# Substitutions in a minibinder directed at a Hyphomicrobiales chemotaxis protein

The target was a chemotaxis protein from Hyphomicrobiales.

Target sequence: MSLSVQTERPQNSAPFDPDAAAPEAARVQALMVGIADEIFAIDAGLVREIIDPLPPTRVAGARPHLPSVVNVRGAIIPLADLRVRFGLPPRAASPDTRIVVVELTIDGDPVCVGLTADKVHEVTEIRFSEARPMPRVGLAIRPDFVRTLIKWNDQFVIVPDLEAILA

Starting binder sequence: MIDFKKEFEDADDEEVRYGGIGIAAAAANGDREITLDEKLVKFLYKLLFGVDLDDKKYRKAYKRALKRYKRYKRRRR

Computed backbone of the complex, before any changes:
Amino acid sequence: MSLSVQTERPQNSAPFDPDAAAPEAARVQALMVGIADEIFAIDAGLVREIIDPLPPTRVAGARPHLPSVVNVRGAIIPLADLRVRFGLPPRAASPDTRIVVVELTIDGDPVCVGLTADKVHEVTEIRFSEARPMPRVGLAIRPDFVRTLIKWNDQFVIVPDLEAILA
Amino acid sequence: MIDFKKEFEDADDEEVRYGGIGIAAAAANGDREITLDEKLVKFLYKLLFGVDLDDKKYRKAYKRALKRYKRYKRRRR
Repeated sequence: MSLSVQTERPQNSAPFDPDAAAPEAARVQALMVGIADEIFAIDAGLVREIIDPLPPTRVAGARPHLPSVVNVRGAIIPLADLRVRFGLPPRAASPDTRIVVVELTIDGDPVCVGLTADKVHEVTEIRFSEARPMPRVGLAIRPDFVRTLIKWNDQFVIVPDLEAILA
Repeated sequence: MIDFKKEFEDADDEEVRYGGIGIAAAAANGDREITLDEKLVKFLYKLLFGVDLDDKKYRKAYKRALKRYKRYKRRRR
């Protein structure tokens, strides 16, 4: 088992609001997750835990992108299928699959939602002030699910609008 | 123990009925006994089904189920 060499970047006390017209020094810790051929950057401050898949309970009549719940140590957490939400083909079974549990505020209440990811890459520092314009072509994900694109390790990474995706 | 299936079986909307069944099944199949509260149930219905349980057409059935659940929870404690 080899560990990746940690890239150390200077840490700063910067605003963590990625939507603001932030100073160019704004830096945010993000969890990089893979879904299909895309990499998503999720604010690490929203991530409560990353777990191996648990047996889900399918919920009859649920919307297709939220087909089930999972019991995490006594807490019932809805489980989102982001491939379905993005209109992507079904995934093959994989030992890399993880559930990323995020805490969101919905209607003023904190709630947890499990996001099924094909792979979890790493937590790293990114600069949201380096947002790029949305391309008109080549992006499989609906623009209303994307807050912005950023560049990371010479590839584009999607910063998702989780509320829009889960709506 | 509350049987959410029975409480919602005659609801006016199949989405509310099937949602109650799914939530009850999840609660019964956990690794440990869990407590369902009003916020969690309303959240799950809204998120999973797009159903607002505060809507007047579900209000009576939902309030009956919740009252029975609170009574059941109180007796277990």

All structures and outcomes described here were computational predictions, and no affinity was measured.

## Asp10Thr, Tyr18Lys, Phe43Tyr and Leu48Ser

Predicted engagement of the target by the Asp10Thr/Tyr18Lys/Phe43Tyr/Leu48Ser mutant waned relative to the starting design, which remained the current lead. In the binder's second helix, Phe43 had rested against target Pro78, Ile106 and Val111, while Leu48 had contacted target Val59 and Ala62 and shared a main-chain hydrogen bond with target Arg63. Binder Asp10 and Tyr18 had made no consistent contact.

The mutant could not be placed reliably on the target. A tyrosine hydroxyl at position 43 may have lacked a partner among nonpolar neighbours, but no substitution was tested alone.

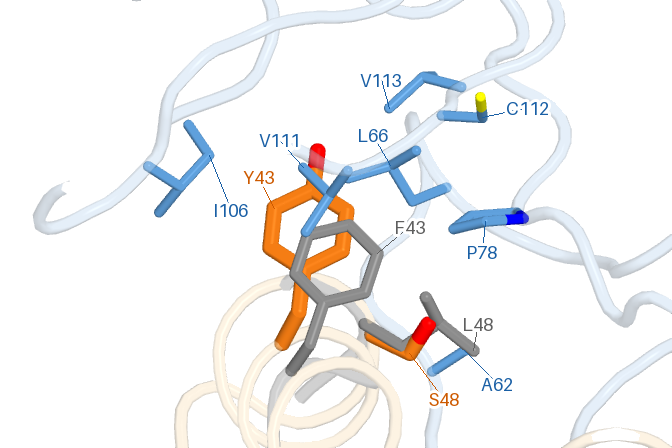
Phe43Tyr and Leu48Ser near target Ala62, Leu66, Pro78, Ile106 and Val111, with old side chains in gray, new ones in orange and target residues in blue. The close-ups each come from a single predicted structure, whose polar contacts are dashed; some don't hold up in repeat predictions, and the text doesn't count them.

## Tyr18Met, Gly30Ser, Leu47Gln and Phe49Tyr

Together, Tyr18Met, Gly30Ser, Leu47Gln and Phe49Tyr weakened predicted binding and were discarded. Binder Leu47 had lain against target Leu66, Pro78 and Leu166, with its backbone hydrogen-bonded to target Arg63, and binder Phe49 had covered target Val59, Gly61 and Ala62. Binder Gly30 had only grazed target Asn71, and position 18 had lacked a regular partner.

No dependable binding mode emerged. Positions 47 and 49 both became more polar where the second helix had met nonpolar surface, which plausibly raised the cost of burying them.

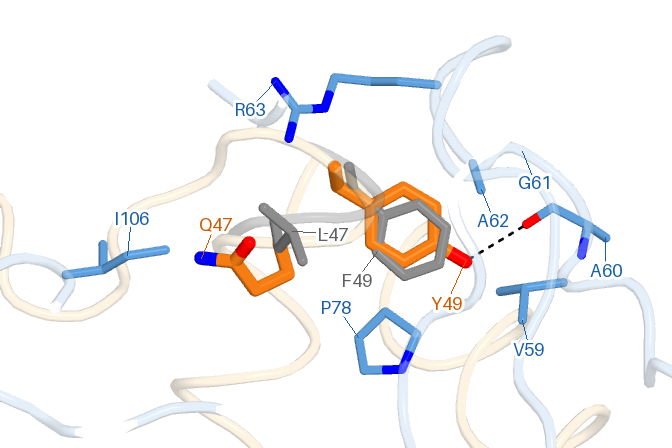
Phe49Tyr and Leu47Gln with target Val59 to Arg63, Pro78 and Ile106.

## Leu40Glu

The Leu40Glu mutant, set against the current lead, was predicted to be a stronger binder and replaced it. Leu40, in the second helix, had brushed target Ile76, whereas the glutamate made no lasting contact. The binder shifted on the target: its Ala28 backbone gained a hydrogen bond to target Asn71, its Leu36 settled against target Ile76, and its Ile34 left target Gly74. The benefit therefore appeared indirect, perhaps because a charged side chain that prefers solvent favored a different seating.

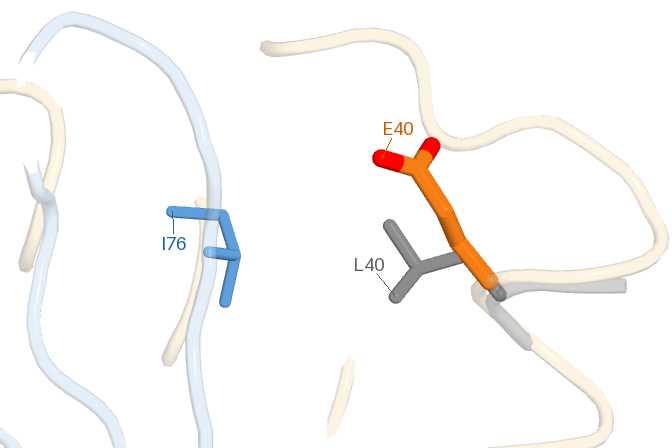
Leu40Glu beside target Ile76.

## Phe4Val, Ala11Gly, Gly22Met and Phe43His

Modelled engagement by the Phe4Val/Ala11Gly/Gly22Met/Phe43His mutant intensified, and all four substitutions were carried forward. Binder Phe43 had contacted target Pro78 and Val111. His43 instead lay against target Ile106, Asp109 and Val111 and hydrogen-bonded to that aspartate. Binder Lys46 and Leu47 also reached target Ile106, the leucine giving up target Pro78. Binder position 4 stayed on target Ala60, and positions 11 and 22 remained without stable contacts.

Histidine offers a flat ring with polar nitrogens, which would suit a nonpolar patch bordered by a carboxylate, although its contribution was not isolated.

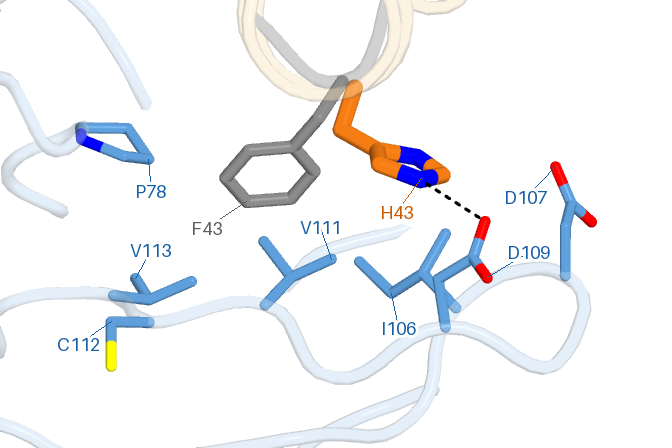
Phe43His with target Pro78, Ile106, Asp109 and Val111.

## Met1Tyr, Gly20Phe and Asn29Tyr

Met1Tyr, Gly20Phe and Asn29Tyr jointly weakened computed binding and were not retained. In the binder's first helix, Asn29 had hydrogen-bonded to target Asn71. Tyr29 bonded instead to the backbone of target Gly74 and leaned on that glycine and target Ile76. Binder Phe20 reached target Ala60 as binder Val4 lost it, binder Ile34 left target Ile76, and position 1 lost a marginal contact with target Arg58. The new aromatic contacts may not have compensated for the interactions they replaced.

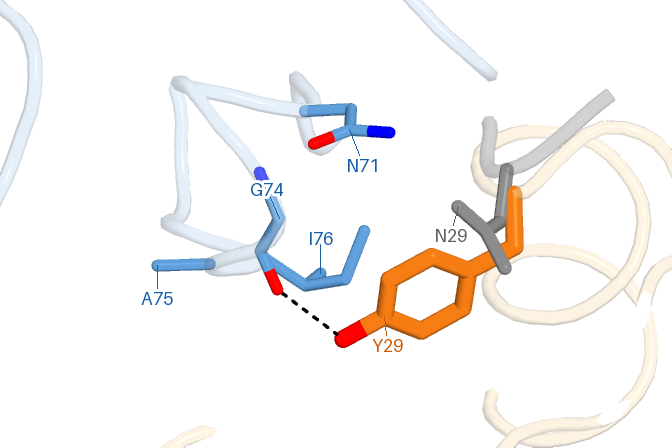
Asn29Tyr with target Asn71, Gly74, Ala75 and Ile76.

## Asp54Ser

The Asp54Ser mutant was an equivalent binder in the prediction, so the current lead was kept. Neither side chain at this loop position made sustained contact with the target, consistent with the charge mattering little.

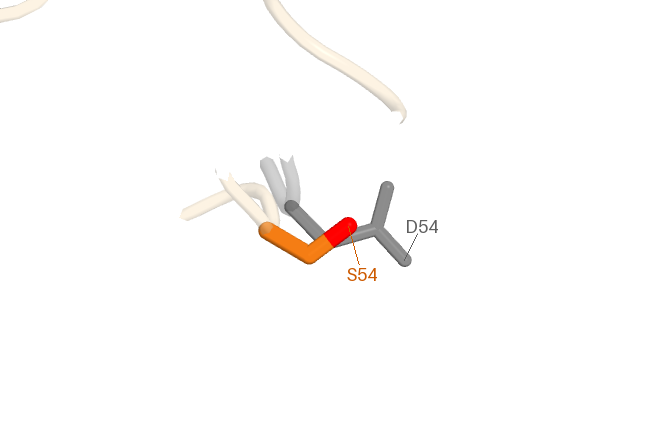
Asp54Ser, with no target residue close enough to be drawn.

## Ile21Phe, Ala28Thr and His43Phe

Predicted engagement by the Ile21Phe/Ala28Thr/His43Phe mutant waned sharply, and it was set aside. Binder Thr28 kept the backbone hydrogen bond to target Asn71, added one to target Thr57, and pressed against target Val70, Asn71 and Ile76. Restoring Phe43 removed the hydrogen bond to target Asp109 and the contact with target Ile106. Position 21 still only skimmed target Val59. Elsewhere, binder Ile34 and Leu36 left target Ile76, binder Lys46 left target Ile106, and binder Leu47 regained target Pro78.

The result fitted a preference for histidine at position 43, but the branched threonine could also have disturbed the fit of the first helix.

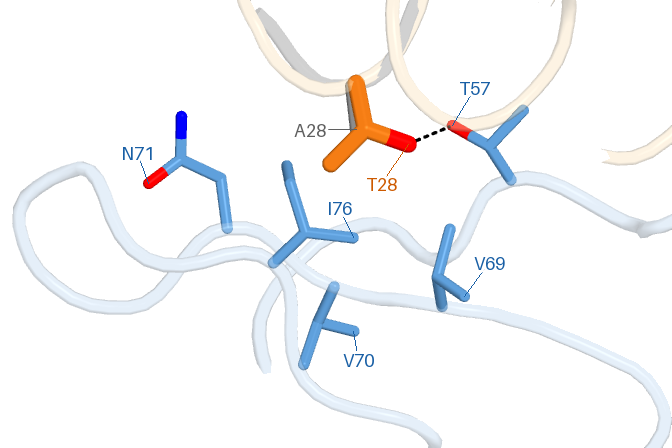
Ala28Thr with target Thr57, Val70, Asn71 and Ile76.

## Arg59Lys

Arg59Lys had essentially no effect on predicted binding and was not adopted. The substitution preserved a positive charge in the binder's third helix, at a position where neither residue engaged the target consistently.

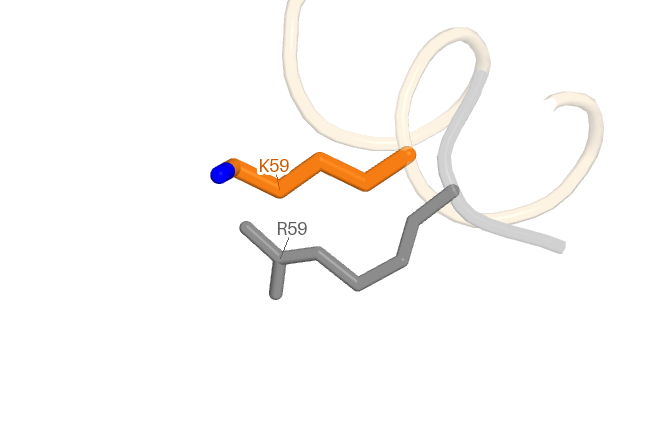
Arg59Lys in the binder, with no target residue within drawing range.

## Met1Val, Leu44Ile and Phe49Ser

The Met1Val/Leu44Ile/Phe49Ser mutant, set against the current lead, was computed to be a weaker binder and was dropped. Binder Leu44 had rested on target Pro78, whereas Ile44 merely grazed target Ile76. Ser49 gave up the phenylalanine's contacts with target Val59, Gly61 and Ala62 and only brushed target Arg63. Binder Val1 had no regular partner, and binder Ala24 lost target Val59.

Binder Arg17 gained packing and a hydrogen bond to the backbone of target Gly61, and binder Leu47 returned to target Pro78. The loss of other nonpolar contacts probably outweighed these gains.

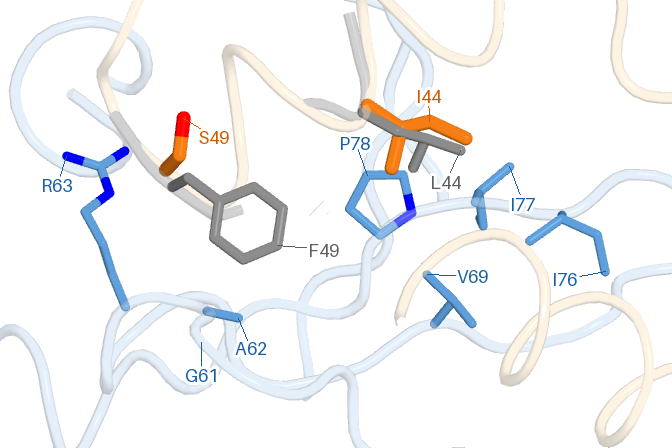
Phe49Ser and Leu44Ile with target Gly61, Ala62, Arg63, Ile76 and Pro78.

## Ile21Val, Asn29Ser, Lys46Gly and Gly50Ala

Computed engagement by the Ile21Val/Asn29Ser/Lys46Gly/Gly50Ala mutant fell steeply, leaving the current lead in place. Binder Lys46 had formed a salt bridge with target Asp107 and lain along target Ile106, and binder Asn29 had hydrogen-bonded to target Asn71. Binder Ile21 and Gly50 had made only glancing contacts.

The mutant's position on the target was uncertain. Glycine cannot form the salt bridge and tends to destabilize helices, and serine might not reach the asparagine's partner, so either change could have contributed.

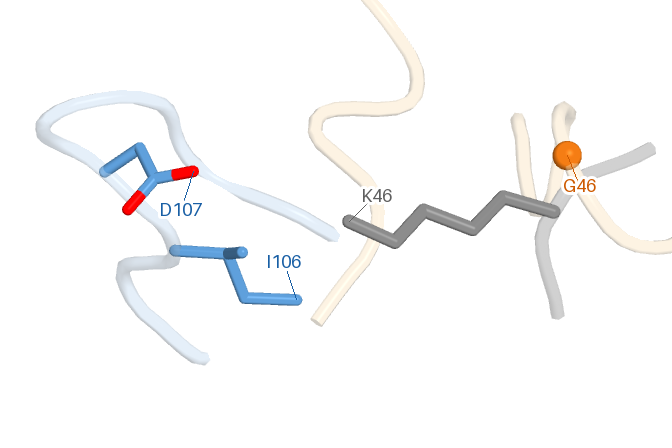
Lys46Gly with target Ile106 and Asp107.

## Leu36Gly, Lys46Leu, Leu48Lys and Phe49Val

Leu36Gly, Lys46Leu, Leu48Lys and Phe49Val together greatly weakened predicted binding and were rejected. Binder Leu36 had contacted target Ile76, binder Lys46 had paired with target Asp107, and binder Leu48 and Phe49 had covered the target loop around Val59 and Ala62.

No credible complex was obtained. Possible causes included losing the salt bridge, placing a charge against nonpolar surface and shrinking residue 49, but these could not be separated.

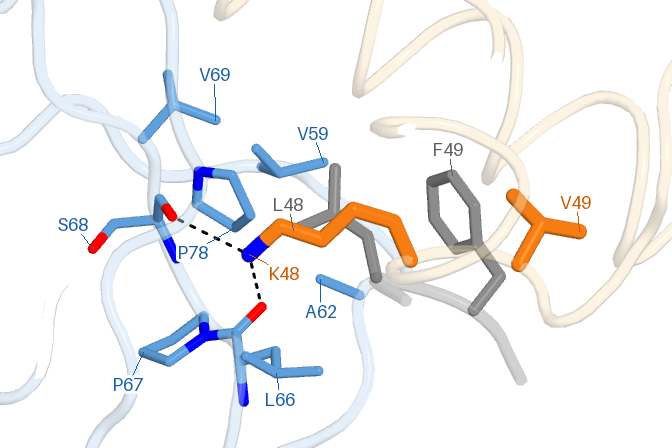
Leu48Lys and Phe49Val with target Val59, Ala62, Leu66 and Pro78.

## Asp55Thr

Compared with the current lead, the Asp55Thr mutant was modelled as an equivalent binder and was not carried forward. This third-helix position had no persistent target contact in either form. Binder Lys46 lost its packing against target Ile106 at no evident cost.

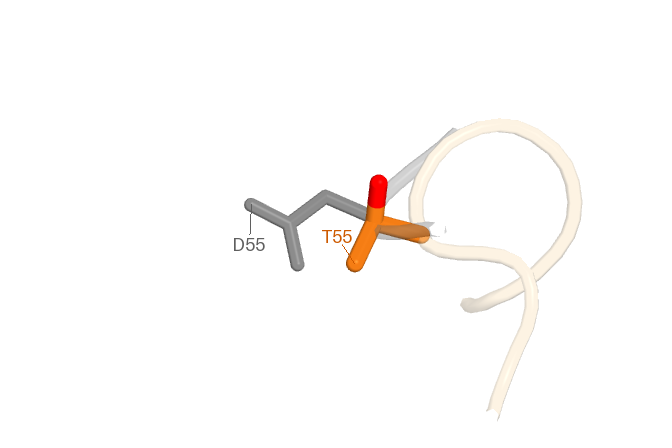
Asp55Thr, with no target residue near enough to appear.

## Ala27Leu, Leu36Phe and Asp54Ser

Predicted engagement by the Ala27Leu/Leu36Phe/Asp54Ser mutant intensified, and it became the current lead. In the binder's first helix, Ala27 had scarcely reached target Thr57, whereas the longer leucine sat against it. Binder Phe36 lost the contact that Leu36 had made with target Ile76, as did binder Ile34. Binder Lys39 and Lys46 lost packing against target Asp109 and Ile106, respectively, but kept their salt bridges.

Ser54 again lacked stable contacts and had been neutral alone. Better coverage of target Thr57 was a reasonable explanation, although an indirect effect of Phe36 could not be excluded.

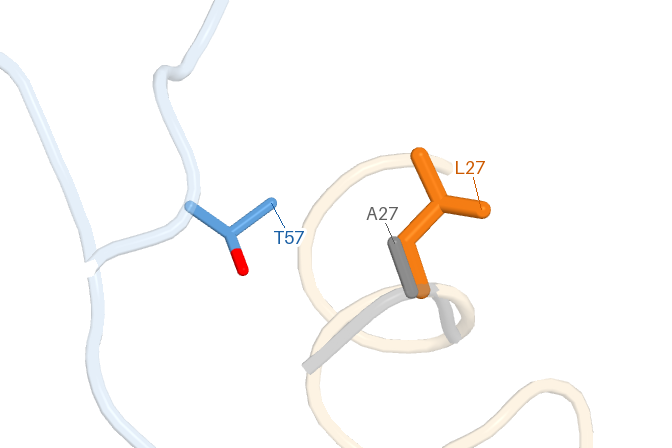
Ala27Leu beside target Thr57.

## Ala24Trp

Ala24Trp severely weakened modelled binding and was discarded. Binder Ala24, in the first helix, had fitted against target Val59, and the tryptophan contacted both target Thr57 and Val59. Binder Lys39 and Leu47 gained packing on target Asp109 and Leu66, respectively. However, binder Val4 lost target Ala60, and binder Asp52 came close to the like-charged target Asp107. The indole was probably too bulky for this close approach and forced unfavorable adjustments elsewhere.

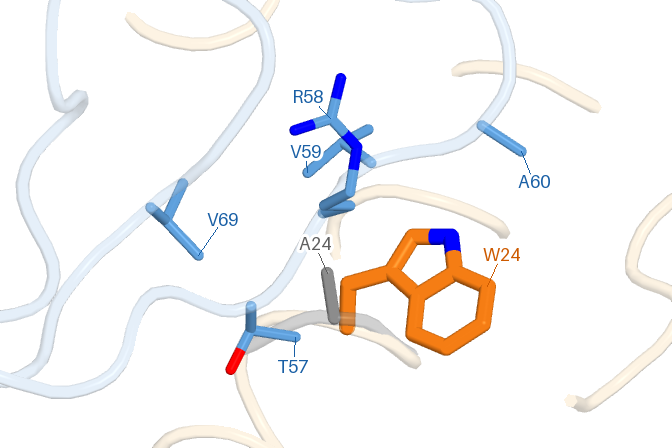
Ala24Trp with target Thr57 to Ala60 and Val69.

## Leu48Ala

The Leu48Ala mutant was predicted to bind about as well as the current lead, which was retained. Alanine lost the leucine's contacts with target Val59, Ala62 and Leu66 but preserved the main-chain hydrogen bond to target Arg63. Binder Leu47 meanwhile gained target Leu66 and Pro78. The large side chain thus seemed dispensable, possibly because its neighbour compensated, so its loss alone need not explain the earlier serine and lysine results.

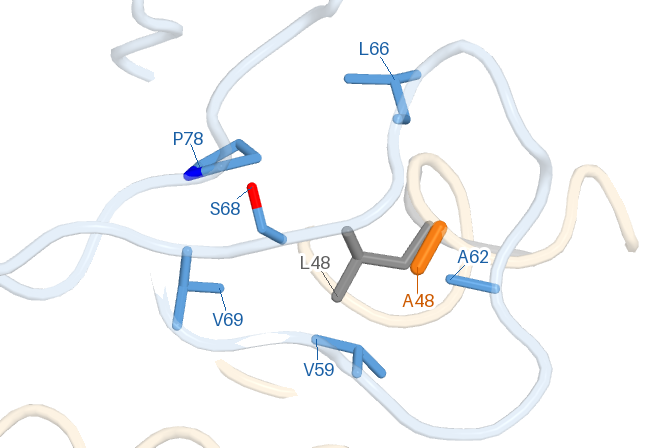
Leu48Ala with target Val59, Ala62, Leu66 and Pro78.

## Final design and preferences of the target

The best design was the Ala27Leu/Leu36Phe/Asp54Ser mutant, which also carried Phe4Val, Ala11Gly, Gly22Met, Leu40Glu and Phe43His. It was predicted to bind far better than the starting design, and its interface was modelled with confidence.

Final binder sequence: MIDVKKEFEDGDDEEVRYGGIMIAAALANGDREITFDEKEVKHLYKLLFGVDLSDKKYRKAYKRALKRYKRYKRRRR

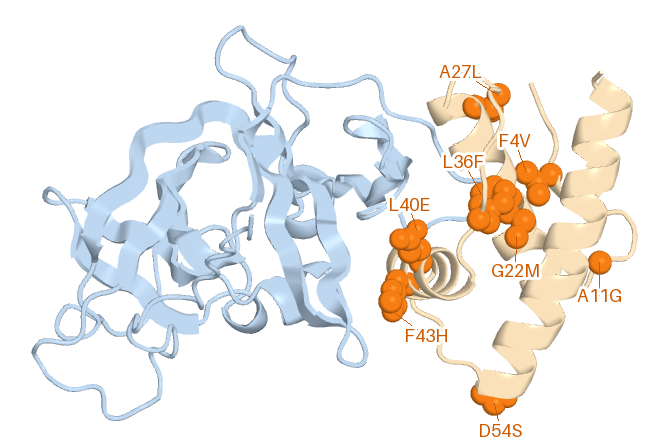
The final complex, with the target in pale blue, the binder in pale orange and side chains that differ from the start as orange spheres.

The predictions favored an interface carried by two binder helices. On the first, they favored a small residue at position 24 against target Val59. Less certainly, because these changed only in groups, they favored leucine at 27 against target Thr57, with alanine at 28 and asparagine at 29 supplying hydrogen bonds to target Asn71. Binder Ala25 on target Ile76, and Val4 in the preceding loop on target Ala60, completed this side.

On the second helix, the favored arrangement placed nonpolar Leu44, Leu47 and Phe49 against target Pro78, Ile106 and the Val59 to Ala62 loop, respectively. Binder Lys39 and His43 met target Asp109, and binder Lys46 met target Asp107. Position 48 accepted leucine or alanine with its backbone bond to target Arg63 intact, and position 40 did better as glutamate than as leucine.

The clearest feature to avoid was bulk at binder position 24. Combinations that made positions 47 to 49 more polar, or replaced Asn29, His43 or Lys46, were also disfavored, while single substitutions at 54, 55 and 59 left predicted binding essentially unchanged.